# Side-chain changes in a minibinder against a Thermomonosporaceae luciferase domain-containing protein

The target was a luciferase domain-containing protein from Thermomonosporaceae, possibly a single domain of it.

Target sequence: MRRGRRPRSVSYAELALGRFRDWPLTACRADCPPGRALSLDGRQIVHLHQGNLAEVLLTEQVARRLTEALTASGRVAIPPDTGWVQVHLDTESDLFLLQSLVSLAIKANAPVQGPSRRATTACPHVRPTRA

Starting binder sequence: QIRARIREKEDGLEFVIEFDDLDAVKSFVKNFVKNMEKNLGLKVEMEEDEEKKKVTVTVKPKDEDYDKRRALALAKLHFAILAEMMNLDPEVEQ

Backbone model:
Amino acid sequence: MRRGRRPRSVSYAELALGRFRDWPLTACRADCPPGRALSLDGRQIVHLHQGNLAEVLLTEQVARRLTEALTASGRVAIPPDTGWVQVHLDTESDLFLLQSLVSLAIKANAPVQGPSRRATTACPHVRPTRA
Amino acid sequence: QIRARIREKEDGLEFVIEFDDLDAVKSFVKNFVKNMEKNLGLKVEMEEDEEKKKVTVTVKPKDEDYDKRRALALAKLHFAILAEMMNLDPEVEQ
Repeated sequence: MRRGRRPRSVSYAELALGRFRDWPLTACRADCPPGRALSLDGRQIVHLHQGNLAEVLLTEQVARRLTEALTASGRVAIPPDTGWVQVHLDTESDLFLLQSLVSLAIKANAPVQGPSRRATTACPHVRPTRA
Repeated sequence: QIRARIREKEDGLEFVIEFDDLDAVKSFVKNFVKNMEKNLGLKVEMEEDEEKKKVTVTVKPKDEDYDKRRALALAKLHFAILAEMMNLDPEVEQ
């Protein structure tokens, strides 16, 4: 019976998609399955994978400038030389961090974004690091 | 012109933003402060000085049992992100 029972496991990834609904991003399928993505002008800058893994394309330049703070936080992984950063969405504070990172990614990719069609810097989808 | 500094204190962080346009910076910072307090379990205070064109955000753990090192590192990260959003290179004072 669907009444009174709804997928209670609205994952933090699904909550994140809801929070970005009015942002200048288009929801689509991630280039690296399985998962969802948010695209800025045809470029995927956010990936949401199974296990509540979020990836955000900050660019290499911005990620380098923030490396110390990102690493010290203990919440963000920085695959080298990709421009992507990774956050597991386990808590509300992780959603807040994701919102901050996506805000920055929109800014970082808007003015320096070449006409890069569906080009994504290699998505560093981390194999189940929780396994 | 906007300048940002992060000052590490023994019991917290102090984020100082100097600005020419109060309204542009103030609402942005207020929303950020509200989210930090709600989502990070920190005590966050915001002081505005319109004459000096300065906003000071002070961040402290709510209690001693909290993992304050992780929470303060997250707050510092959020301040660094905010500075990047404003095209600033915040100076960290030790």

All structures were computer models, and the binding outcomes drawn from them were predictions, not measurements.

## Nonpolar positions on the binder's helices

The first variant, M85I, altered a methionine in the binder's second helix that lay against target S103, L104 and K107. It was predicted to be tolerated, and the starting design remained the template, the best design so far. Isoleucine still met S103 and L104 and formed a backbone hydrogen bond with K107, suggesting that either nonpolar shape suited the site.

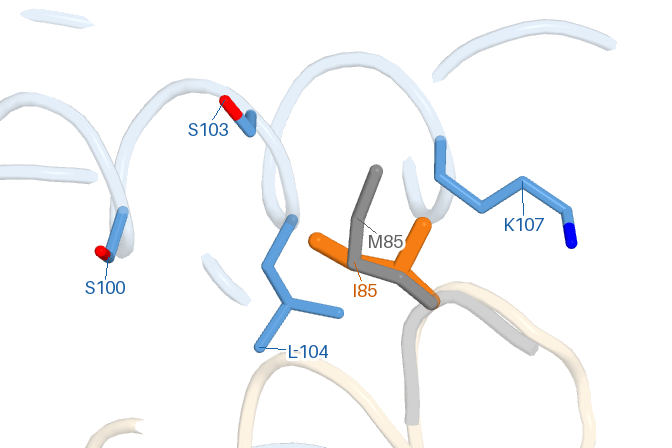
M85I with target S100, S103, L104 and K107, showing the old side chain in gray, the new one in orange and target residues in blue. Each close-up shows one of several predicted models, with close polar atoms joined by dashes; a bond that most other predictions lack is treated as absent in the text.

In the first helix, L40T replaced a leucine resting on target F96. The variant ranked about level with the template and was set aside. The smaller, more polar threonine made no lasting target contact, so this leucine's contribution appeared modest.

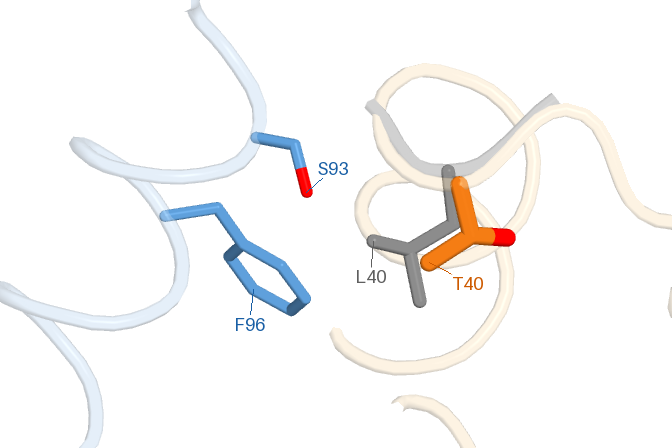
L40T beside target S93 and F96.

L77H changed a second-helix leucine nestled among target A69, L70, S73 and L97. This was predicted to be severely damaging. Histidine still touched L70 and L97 and hydrogen-bonded to S73 and the backbone of A69 and L70. Elsewhere, binder L40 reached target S93, while binder R70 gained a hydrogen bond to T91 and a salt bridge with D94. These additions apparently could not offset placing a polar ring in a largely hydrophobic site.

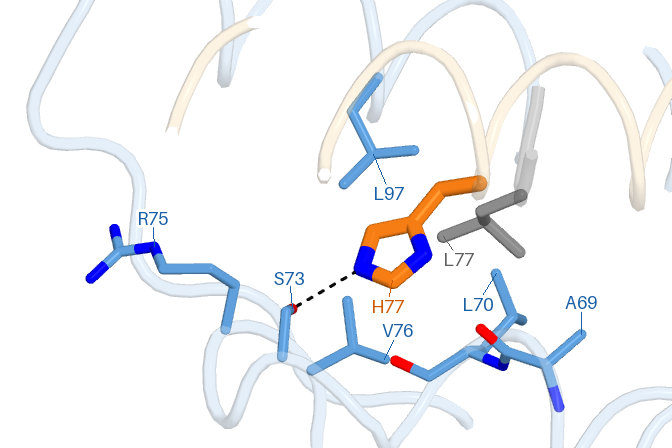
L77H among target A69, L70, S73, R75, V76 and L97.

## The F96 and L104 surfaces and the binder's loops

N35Q lengthened a first-helix asparagine that leaned on target F96. The computed effect was neutral, and the template stayed as it was. Glutamine met the same ring, which seemed to accommodate either amide.

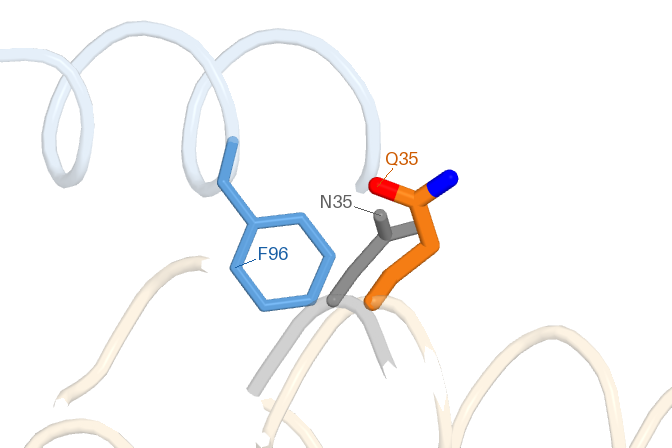
N35Q next to target F96.

I81V shortened a second-helix residue in contact with target S100, L101 and L104. The change was predicted to be tolerated but was not adopted. Valine lost L101 while retaining S100 and L104, probably preserving enough of the nonpolar fit.

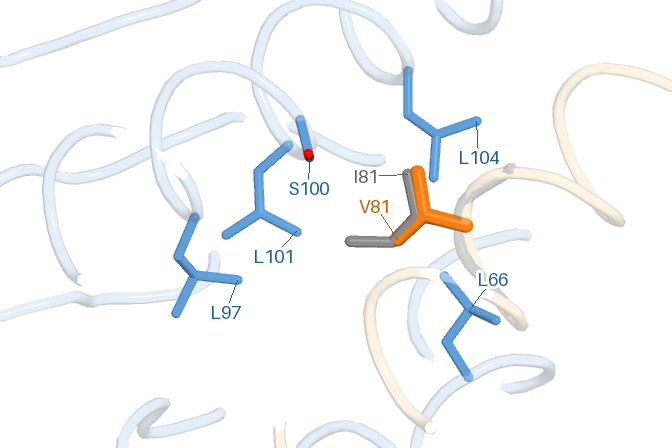
I81V with target L66, L97, S100, L101 and L104.

In the loop after the second helix, N87E replaced an asparagine hydrogen-bonded to target K107. It ranked much like the template, which was retained. Despite its complementary charge, glutamate formed no persistent contact with K107 or any other target residue, implying that the original bond mattered little.

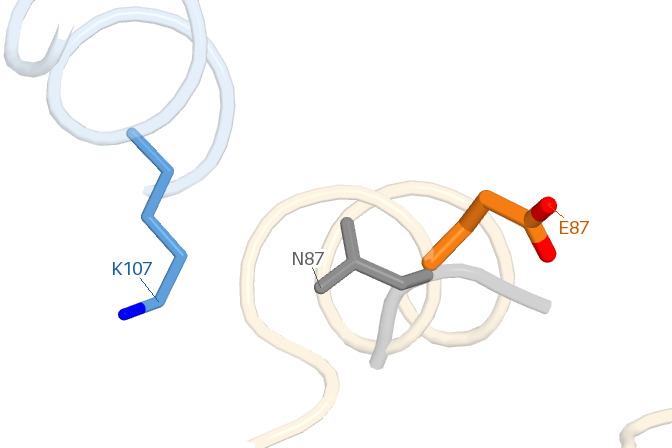
N87E near target K107.

K62T altered a binder loop lysine that had no stable contact with the target. Predicted binding was essentially unchanged, and the variant was dropped. Threonine also stayed clear of the target, consistent with a position outside the interface.

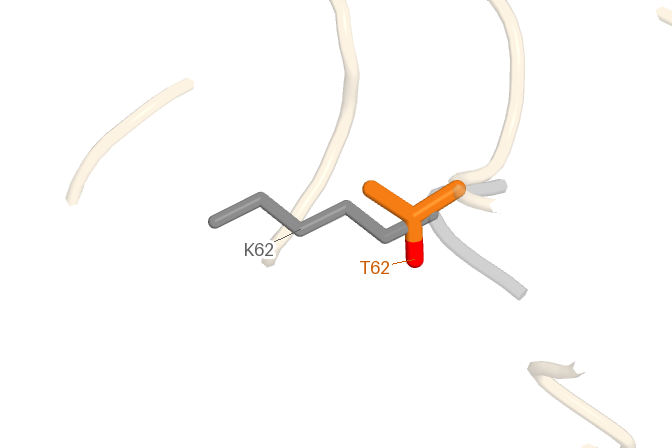
K62T, with no target residue close enough to be drawn.

N35R put a long, positively charged side chain in place of the asparagine beside target F96. This was computed to be neutral and was not kept. Arginine maintained the F96 contact, while the bond between binder N87 and target K107 disappeared. Together with N35Q, the result suggested little preference among these polar residues.

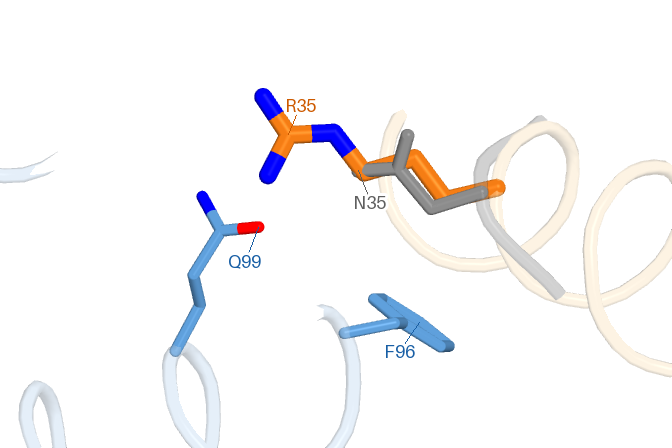
N35R with target F96 and Q99.

H78F changed a second-helix histidine that touched target F96 and L97 and hydrogen-bonded to S100. The variant ranked alongside the template without displacing it. Phenylalanine contacted the same residues without the hydrogen bond, and binder M85 exchanged its contact with K107 for one with S100. Filling the space with a ring may have mattered more than the polar bond.

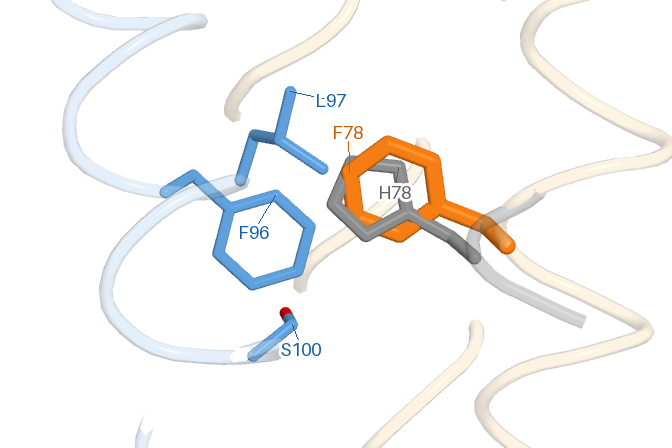
H78F against target F96, L97 and S100.

N87G removed the loop side chain that hydrogen-bonded to target K107. It was predicted to strengthen binding and became the new template. Glycine had no sustained target contact, so contacts did not explain the gain. Since glutamate had also lost the bond without benefit, glycine's greater backbone freedom may have let the loop settle more comfortably.

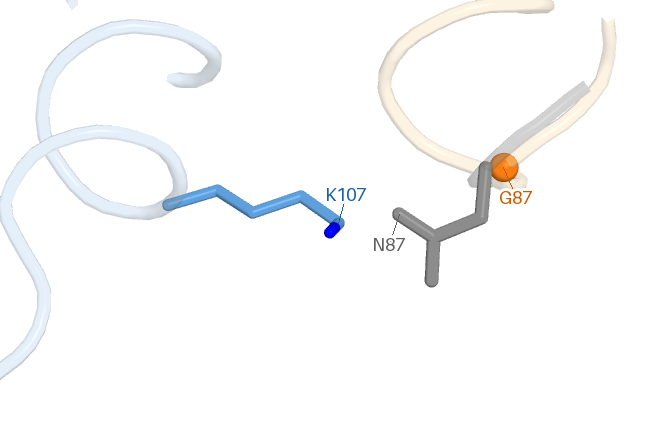
N87G near target K107.

On this template, K34E reversed the charge of a first-helix residue that did not consistently touch the target. The change was predicted to be tolerated, though it was not carried forward. Glutamate found no partner on the target either, and charge here seemed unimportant.

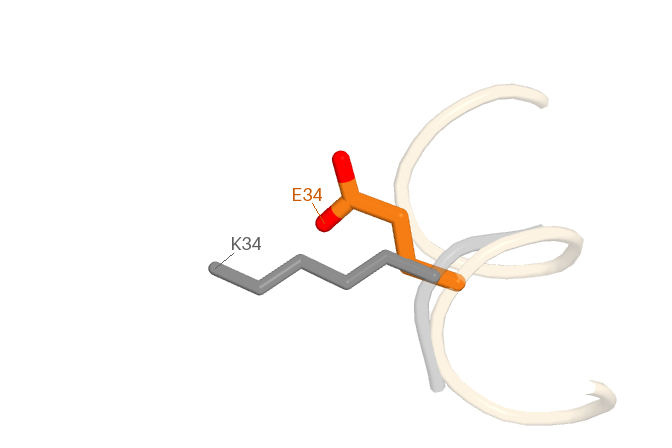
K34E, with no target residue within drawing range.

## The second helix and its adjoining loop

L74V shortened a second-helix leucine lying against R75 in a target loop. It was computed to be unfavorable, leaving the template in place. Valine only grazed S73, R75 and S93. Its shorter reach, or its poorer suitability for a helix, could account for the decline.

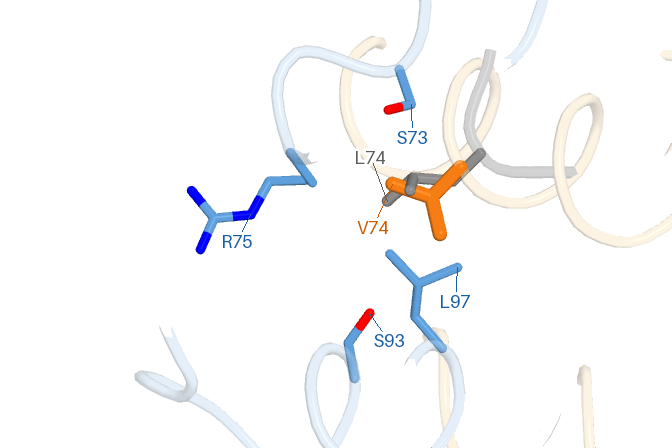
L74V with target S73, R75, S93 and L97.

A80L enlarged a second-helix alanine that just brushed target L66 and A69. The variant ranked higher, and the template thereafter carried A80L/N87G. Leucine's contacts with L66 and A69 remained faint, and binder L77 lost its contact with S73. The contacts therefore offered no clear explanation, although extra nonpolar bulk may have helped shield this hydrophobic patch from water.

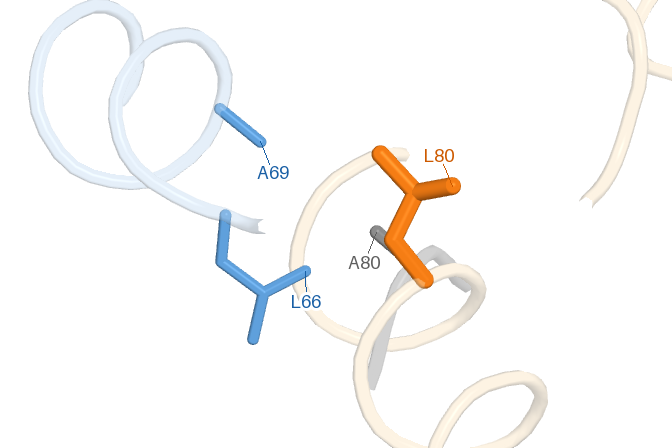
A80L beside target L66 and A69.

L77E introduced a negative charge where leucine now met target A69, L70 and L97. This was predicted to weaken binding and was discarded. Glutamate touched L70 and S73, hydrogen-bonding to S73 and the backbone of A72 and S73, but lost A69 and L97. Binder A73, L80 and I81 gained contacts with target S73, A69 and L70, respectively. As with histidine, new hydrogen bonds seemed a poor exchange for leucine's hydrophobic fit.

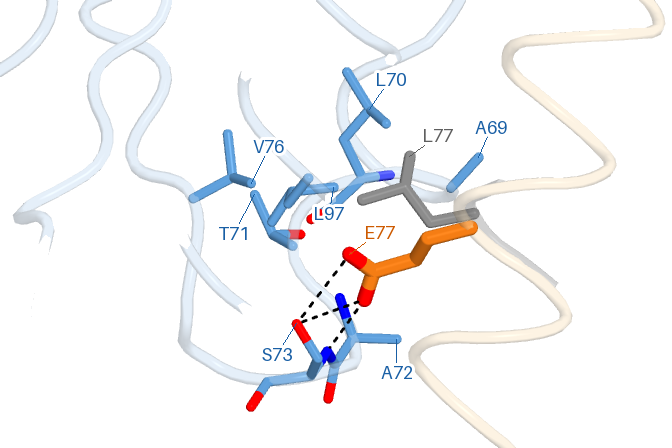
L77E among target A69, L70, T71, A72, S73, V76 and L97.

L88Q made a binder loop residue polar at a position with no regular target contact. The variant ranked lower and was not retained. Glutamine did not engage the target either, leaving the loss unexplained by contacts; leucine may have supported the binder's own structure.

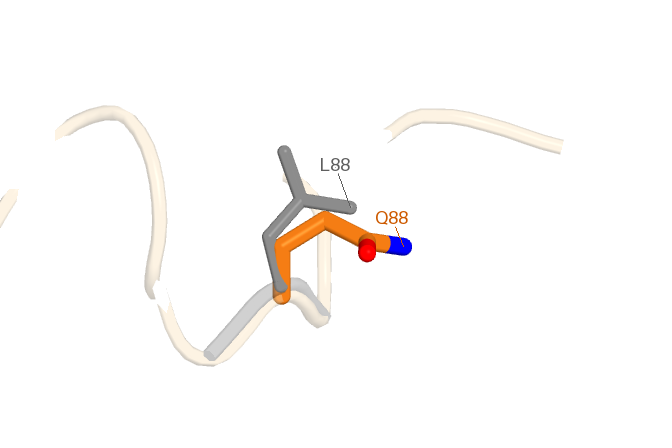
L88Q, with no target residue near enough to be shown.

L74E replaced the second-helix leucine that, in the current template, rested against target S73. The prediction was that this would be damaging, and the template stood. Glutamate lay against R75 and formed a salt bridge with it, but such a pair may not have repaid the cost of drawing charged groups partly out of water. Alongside L74V, this suggested that both leucine's length and its nonpolar character were useful.

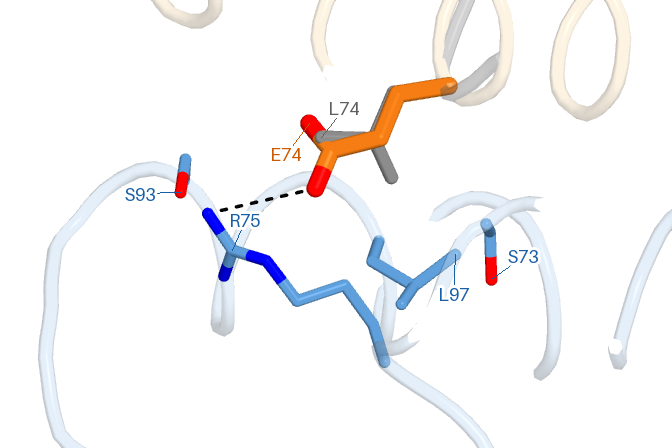
L74E with target S73, R75, S93 and L97.

## The complete interface

The best design overall carried A80L/N87G. It ranked far higher than the starting binder, and its interface was modeled with confidence.

Final binder sequence: QIRARIREKEDGLEFVIEFDDLDAVKSFVKNFVKNMEKNLGLKVEMEEDEEKKKVTVTVKPKDEDYDKRRALALAKLHFLILAEMMGLDPEVEQ

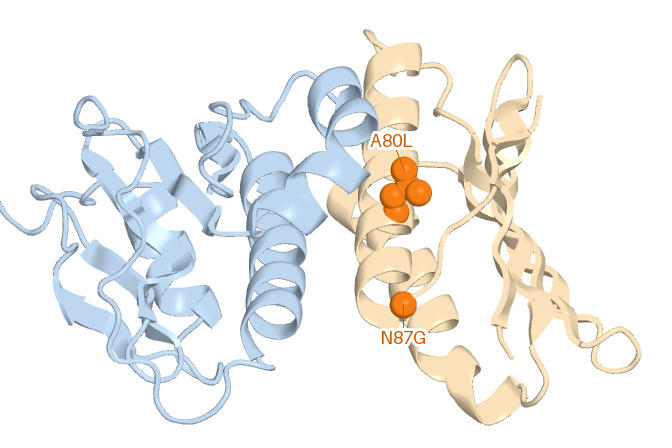
The final complex, with the target in pale blue, the binder in pale orange and the side chains that differ from the start as orange spheres.

The predictions favored a largely nonpolar second helix laid across the target's helical surface. Binder L77, against target A69, L70 and L97, appeared especially sensitive, and leucine was also preferred at 74, near target S73, and at 80, near L66 and A69. Position 78 accepted either a histidine or a phenylalanine ring against F96, L97 and S100. Positions 81 and 85, both meeting target L104, tolerated the alternative nonpolar side chains tried. Binder E84 formed a salt bridge with target R65, though its importance was never tested.

In the first helix, binder N35, M36, N39 and L40 gathered around target F96, with latitude for other polar residues at 35 and for threonine at 40. In the loop, the predictions favored glycine at 87 and leucine at 88, although neither held a contact with the target. They argued against histidine or glutamate at 77, valine or glutamate at 74, and glutamine at 88. More generally, they favored preserving hydrophobic fit along the second helix over trading it for new hydrogen bonds or salt bridges.